The target is a BrnT family toxin from a Selenomonadaceae bacterium: MNFKGRKSLVKKIREEIFEWDDEKAKINFQKHGVTFSTAAKVFGDENRIDEIDFLHSVEEERRRIIGKVGSVLLVVYTKRLRAKRIISARKATPKEEARYYVGIKDN

The starting antibody Fv, with its heavy (HC) and light (LC) chains each numbered sequentially: VH: EVKLVESGEGLVKPGGSLKLSCAASGFTFNDYWMSWVRQTPEKRLDWVAYISYLGSKTYYADTVKGRFTISRDNARNTLYLQMSSLKSEDTAMYYCTRLNQPSGAGGFGVWGTGTTVTVSS VL: DIVMTQSQKFMSTSVGDRVSVTCKASQNVNNFLAWYQQKSGQSPKVVIYSASTRYSGVPDRFTGSGSGTDFTLTISNVQSEDLAEYFCHQQYDLPTTFGGGTKLEIK

All structures and binding effects described here are computed by a prediction model, not measured in the laboratory.

## HC Y59A

HC Tyr59, in CDR-H2, rests against the target's helical Ala98 and nearby Val102. Cut back to alanine, the mutant is far less likely to bind, by the model. No reliable pose emerges, probably because a methyl group cannot cover the hydrophobic surface that the ring does.

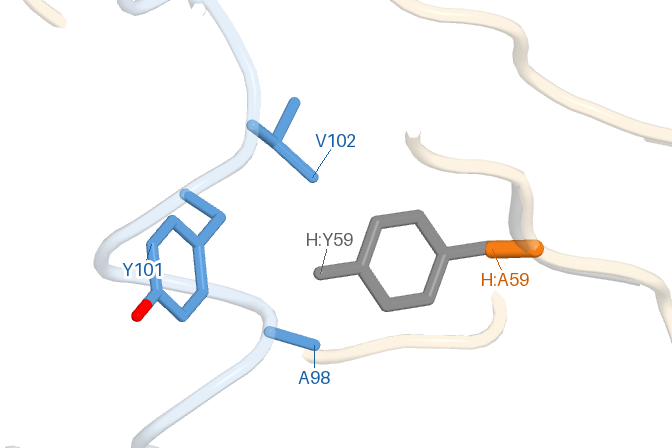
HC Y59A is laid onto the earlier pose beside target Ala98, Tyr101 and Val102, with the old side chain gray, the new one orange and target residues blue. In every panel, a dashed line is a polar contact in that particular model; the description keeps to bonds found in a majority of the models.

## HC Y50H

This edit puts histidine in place of HC Tyr50, a CDR-H2 residue that packs against target Val102. The predicted effect is strongly negative, and the model cannot place the mutant with confidence. A smaller, more polar ring is probably a poor partner for valine.

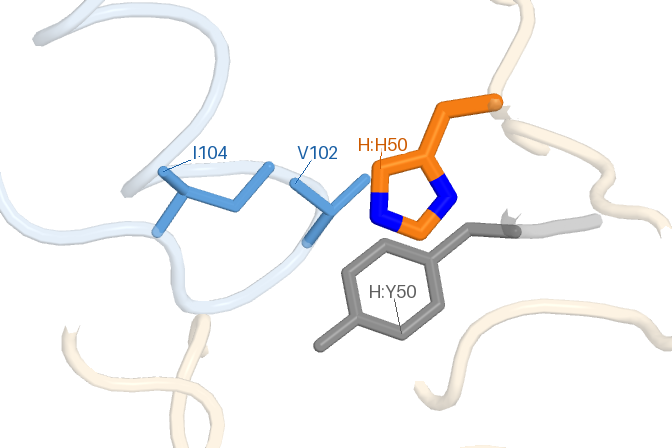
HC Y50H is shown with target Val102 and Ile104.

## HC W33D

In CDR-H1, HC Trp33 lies across target Tyr101, Val102 and Gly103 and hydrogen-bonds to the backbone of Ile104. With aspartate here, binding becomes much less likely in the model, and no dependable pose is found. A short carboxylate presumably replaces neither the indole's broad surface nor its hydrogen-bond donor.

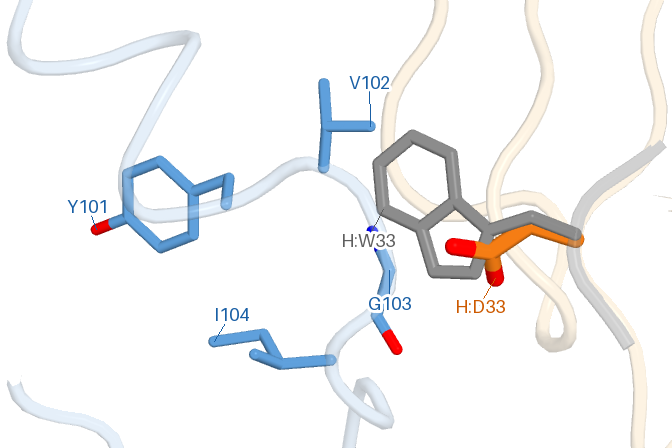
HC W33D is overlaid on the earlier pose with target Tyr101, Val102, Gly103 and Ile104.

## HC S56Y

HC Ser56, in CDR-H2, hydrogen-bonds to target Asp106 through both its backbone and its side chain. Tyrosine has a large negative predicted effect and leaves the pose uncertain. Its hydroxyl sits much farther from the backbone, so it probably cannot reproduce serine's close bond to the aspartate.

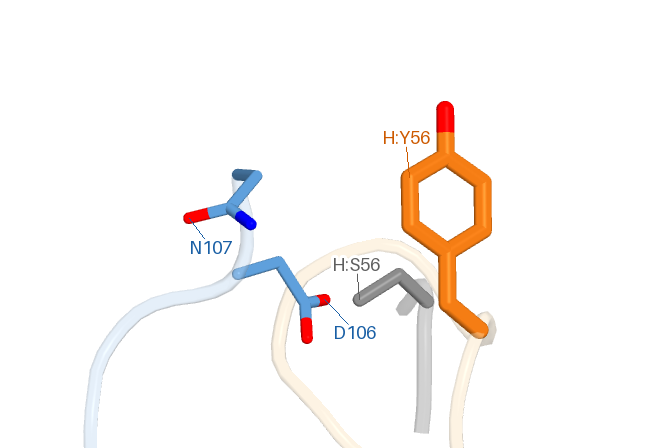
HC S56Y appears with target Asp106 and Asn107.

## HC Y53N

Also in CDR-H2, HC Tyr53 packs against target Ile104 and Lys105 and hydrogen-bonds to the backbone of Gly103. The asparagine mutant is more likely to bind, by the model, and becomes the current lead.

Asn53 contacts target Lys105 and Asp106 and hydrogen-bonds to the Asp106 backbone. Nearby, HC Asp31 gains packing and a salt bridge with target Lys105, while HC Trp33 now packs on Ile104. The smaller residue may let the target's C-terminal tail settle closer to CDR-H1.

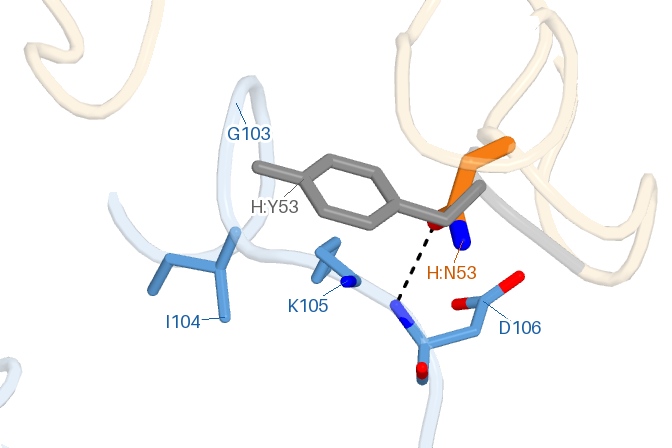
HC Y53N is shown with target Gly103, Ile104, Lys105 and Asp106.

## HC Y50R

On the Y53N background, arginine replaces HC Tyr50 and its contact with target Val102. By the model, this mutant is much less likely to bind than the current lead, and it has no trustworthy pose. Together with histidine, it suggests that the valine needs a largely nonpolar neighbor.

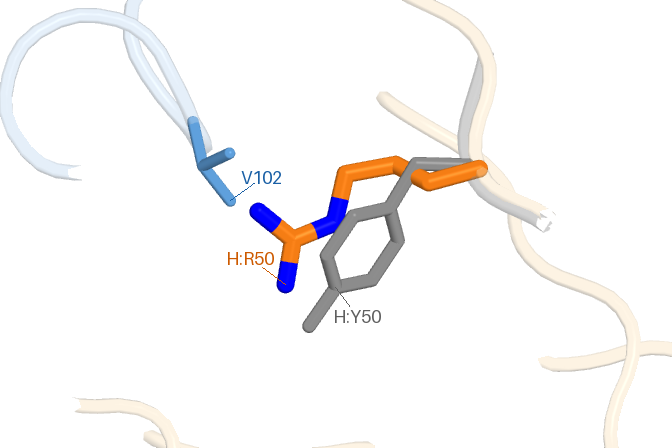
HC Y50R is laid onto the earlier pose beside target Val102.

## HC L99E

HC Leu99, in CDR-H3, only grazes target Val102 and Gly103. Glutamate in its place has a sharply negative predicted effect, with no convincing pose. Such light contact hardly explains the loss, though leucine may support the binding surface through hydrophobic packing within the antibody.

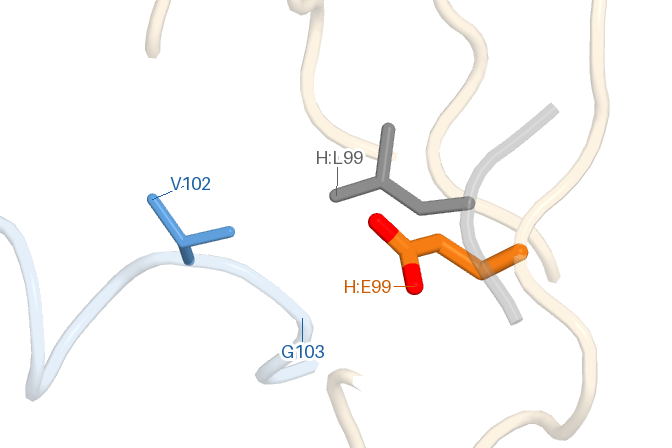
HC L99E is drawn with target Val102 and Gly103.

## LC N30F

LC Asn30, in CDR-L1, hydrogen-bonds to Glu51 on a target strand. Changing it to phenylalanine leaves predicted binding about level, and the edit is not kept. The ring packs against target Glu51 and Phe54, which plausibly offsets the lost hydrogen bond.

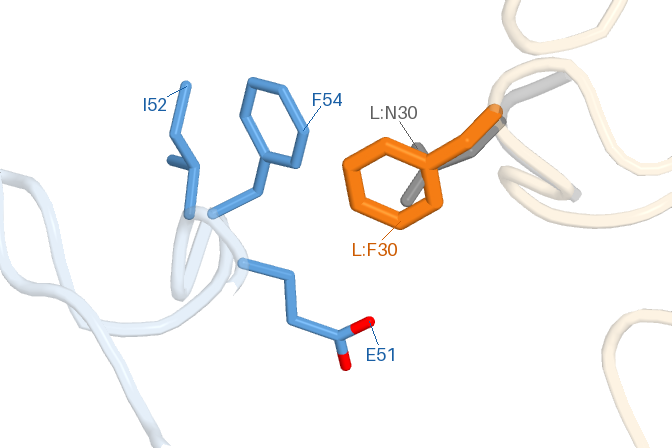
LC N30F is shown with target Glu51, Ile52 and Phe54, the old binder laid onto the new pose.

## LC Y92A

In the current lead, LC Tyr92 of CDR-L3 packs against and hydrogen-bonds to the target's helical Arg99. The model finds the alanine mutant less likely to bind. Only a hydrogen bond from its backbone links Ala92 to that arginine, so the missing ring and hydroxyl probably account for the decline.

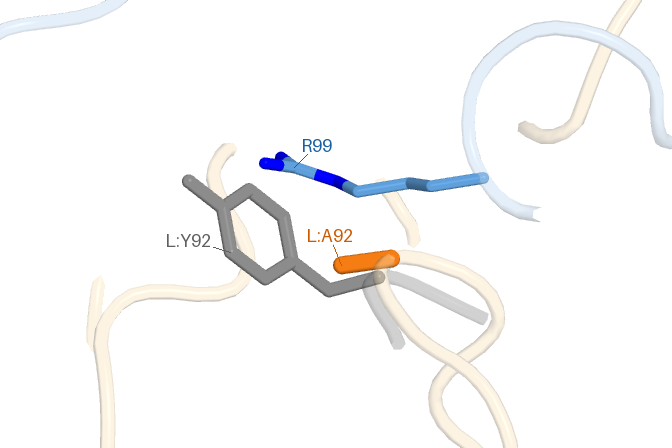
LC Y92A is shown with target Arg99, the old binder laid onto the new pose.

## HC P102L

HC Pro102, in CDR-H3, just brushes target Gly103. The predicted effect of leucine is positive, and the current lead now carries both Y53N and P102L.

Leu102 makes the same faint contact, so the differences lie elsewhere. LC Phe32 gains packing on target Ile49, and LC Asp93 forms a salt bridge with target Arg99. Meanwhile, HC Ser52 and the HC Leu54 backbone lose their hydrogen bonds to target Asp106, and HC Tyr59 leaves target Val102. Removing proline's backbone constraint may allow a fit that favors the light chain.

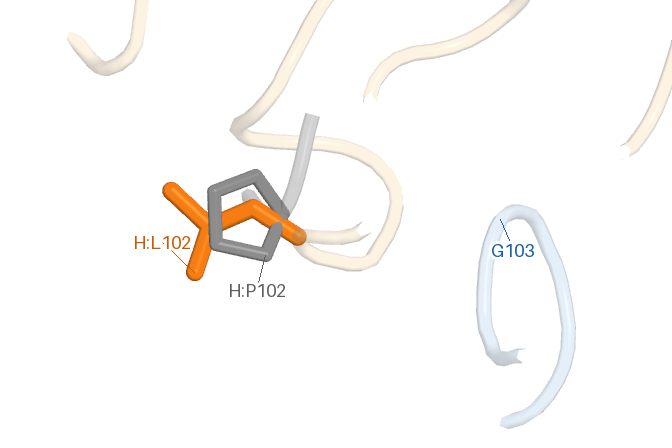
HC P102L appears beside target Gly103.

## HC K57I

HC Lys57, in CDR-H2, packs against target Tyr101. With isoleucine, the mutant is less likely to bind than the current lead, by the model.

Ile57 still meets Tyr101, and HC Ser52, Leu54 and Ser56 gain hydrogen bonds to target Asp106, but LC Phe32 loses target Ile49. Lysine's reach or charge may suit the tyrosine ring better, although the contacts do not settle this.

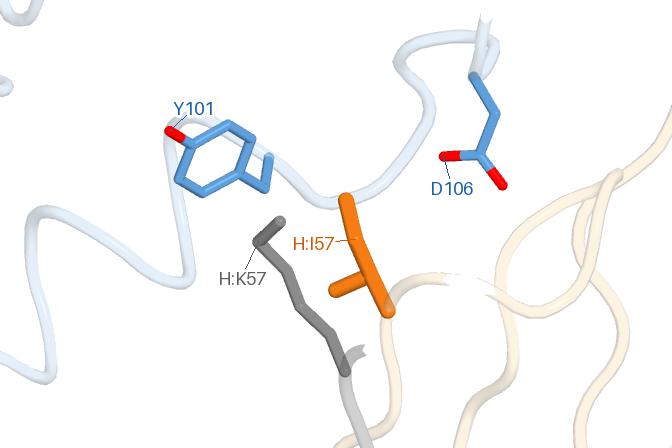
HC K57I is drawn with target Tyr101 and Asp106.

## HC S56W

Here tryptophan replaces HC Ser56, whose side chain hydrogen-bonds to target Asp106 in the current lead. The predicted effect is negative.

Trp56 packs on target Asp106 and Asn107 but bonds to Asp106 only through its backbone. The heavy-chain contacts lost with P102L return, while the light-chain contacts gained with it disappear. As with tyrosine, aromatic bulk seems a poor trade for a small hydroxyl.

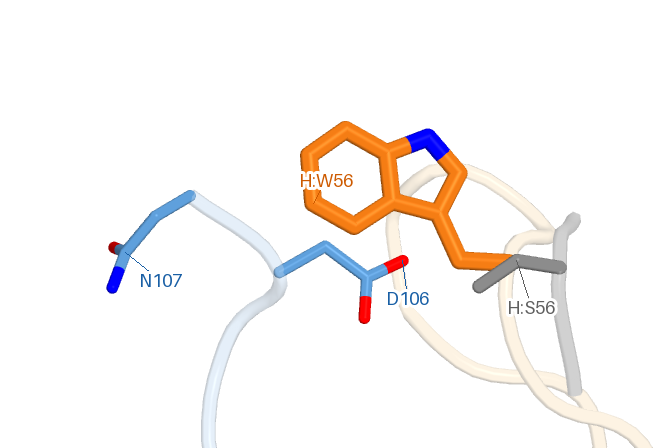
HC S56W is shown with target Asp106 and Asn107.

## HC D31E

HC Asp31, in CDR-H1, packs against target Lys105 and forms a salt bridge with it. Lengthening it to glutamate makes no appreciable difference to predicted binding, so aspartate stays. Glu31 keeps both interactions, and HC Ser52 regains its bond to target Asp106. The flexible lysine apparently accommodates either acid.

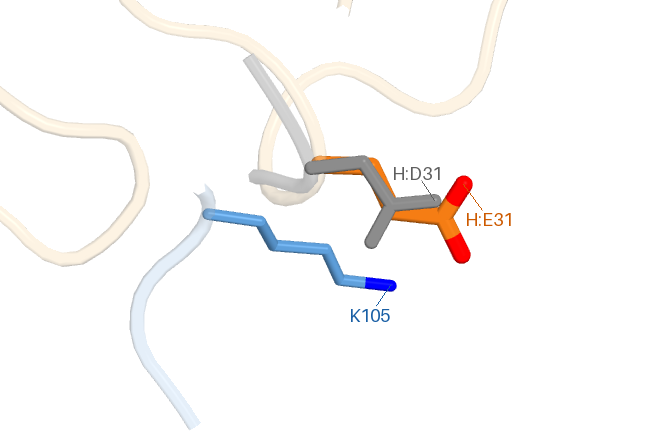
HC D31E appears with target Lys105.

## HC S103N

HC Ser103, in CDR-H3, sits against target Ile104 in the current lead. Asparagine makes binding less likely, according to the model.

Asn103 leaves Ile104 and only skims target Val102 and Gly103. Again, the heavy-chain contacts lost with P102L return at the expense of the light-chain gains. The larger amide may fit poorly against the tail and shift the complex.

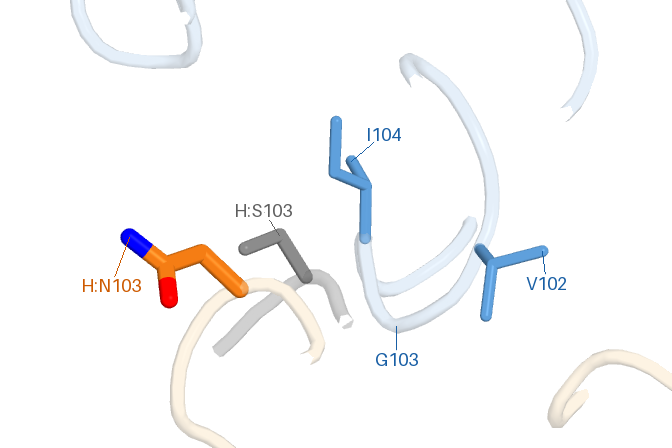
HC S103N is drawn with target Val102, Gly103 and Ile104.

## HC L99T

This edit substitutes threonine for HC Leu99, which lightly touches target Val102 and Gly103. The model rates the mutant far less likely to bind.

Thr99 has no persistent target contact. The heavy-chain contacts lost with P102L reappear, and LC Phe32 loses target Ile49. Since both glutamate and an uncharged polar residue fare badly, leucine's hydrophobic bulk probably serves a structural role.

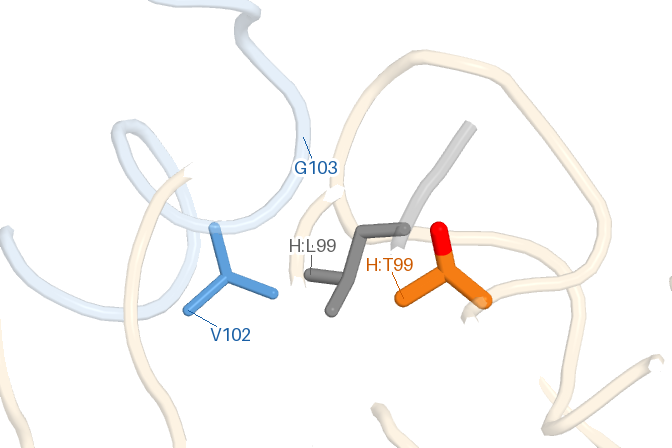
HC L99T is shown with target Val102 and Gly103.

## The resulting design

The best design combines HC Y53N and HC P102L. By the model, it is far more likely to bind than the start, with moderate confidence in the interface.

Its sequence is: VH: EVKLVESGEGLVKPGGSLKLSCAASGFTFNDYWMSWVRQTPEKRLDWVAYISNLGSKTYYADTVKGRFTISRDNARNTLYLQMSSLKSEDTAMYYCTRLNQLSGAGGFGVWGTGTTVTVSS VL: DIVMTQSQKFMSTSVGDRVSVTCKASQNVNNFLAWYQQKSGQSPKVVIYSASTRYSGVPDRFTGSGSGTDFTLTISNVQSEDLAEYFCHQQYDLPTTFGGGTKLEIK

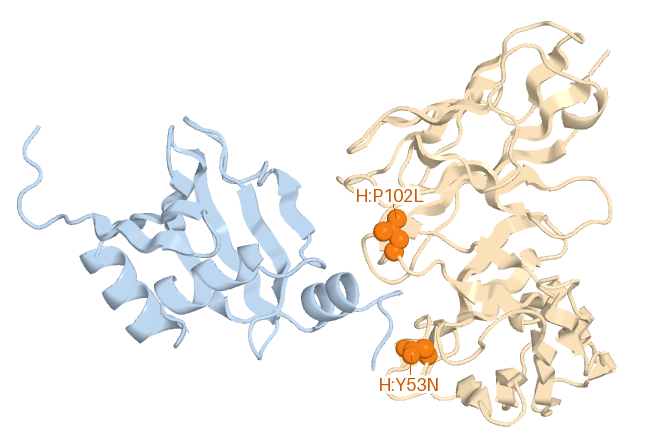
The final complex shows the target in pale blue and the binder in pale orange, with the side chains changed by HC Y53N and HC P102L as orange spheres.

## What the target wants

The predictions favor aromatic cover for the target's last helix and the start of its tail: HC Trp33 across Tyr101 to Ile104, HC Tyr50 on Val102, HC Tyr59 on Ala98 and LC Tyr92 on Arg99. Farther along the tail, they favor compact polar residues, with HC Asn53 and Ser56 at target Asp106 and either acid at HC position 31 facing target Lys105. In CDR-H3, they prefer leucine at HC positions 99 and 102, despite little direct contact, and serine at 103. LC position 30 accepts asparagine or phenylalanine.

The edits to avoid, by the model, are shrinking or charging the aromatic anchors, putting large rings at HC position 56, making HC Leu99 polar and exchanging HC Lys57 for isoleucine. Extra hydrogen bonds to target Asp106 do not by themselves improve predicted binding: several less favored mutants gain them while losing the contact between LC Phe32 and target Ile49.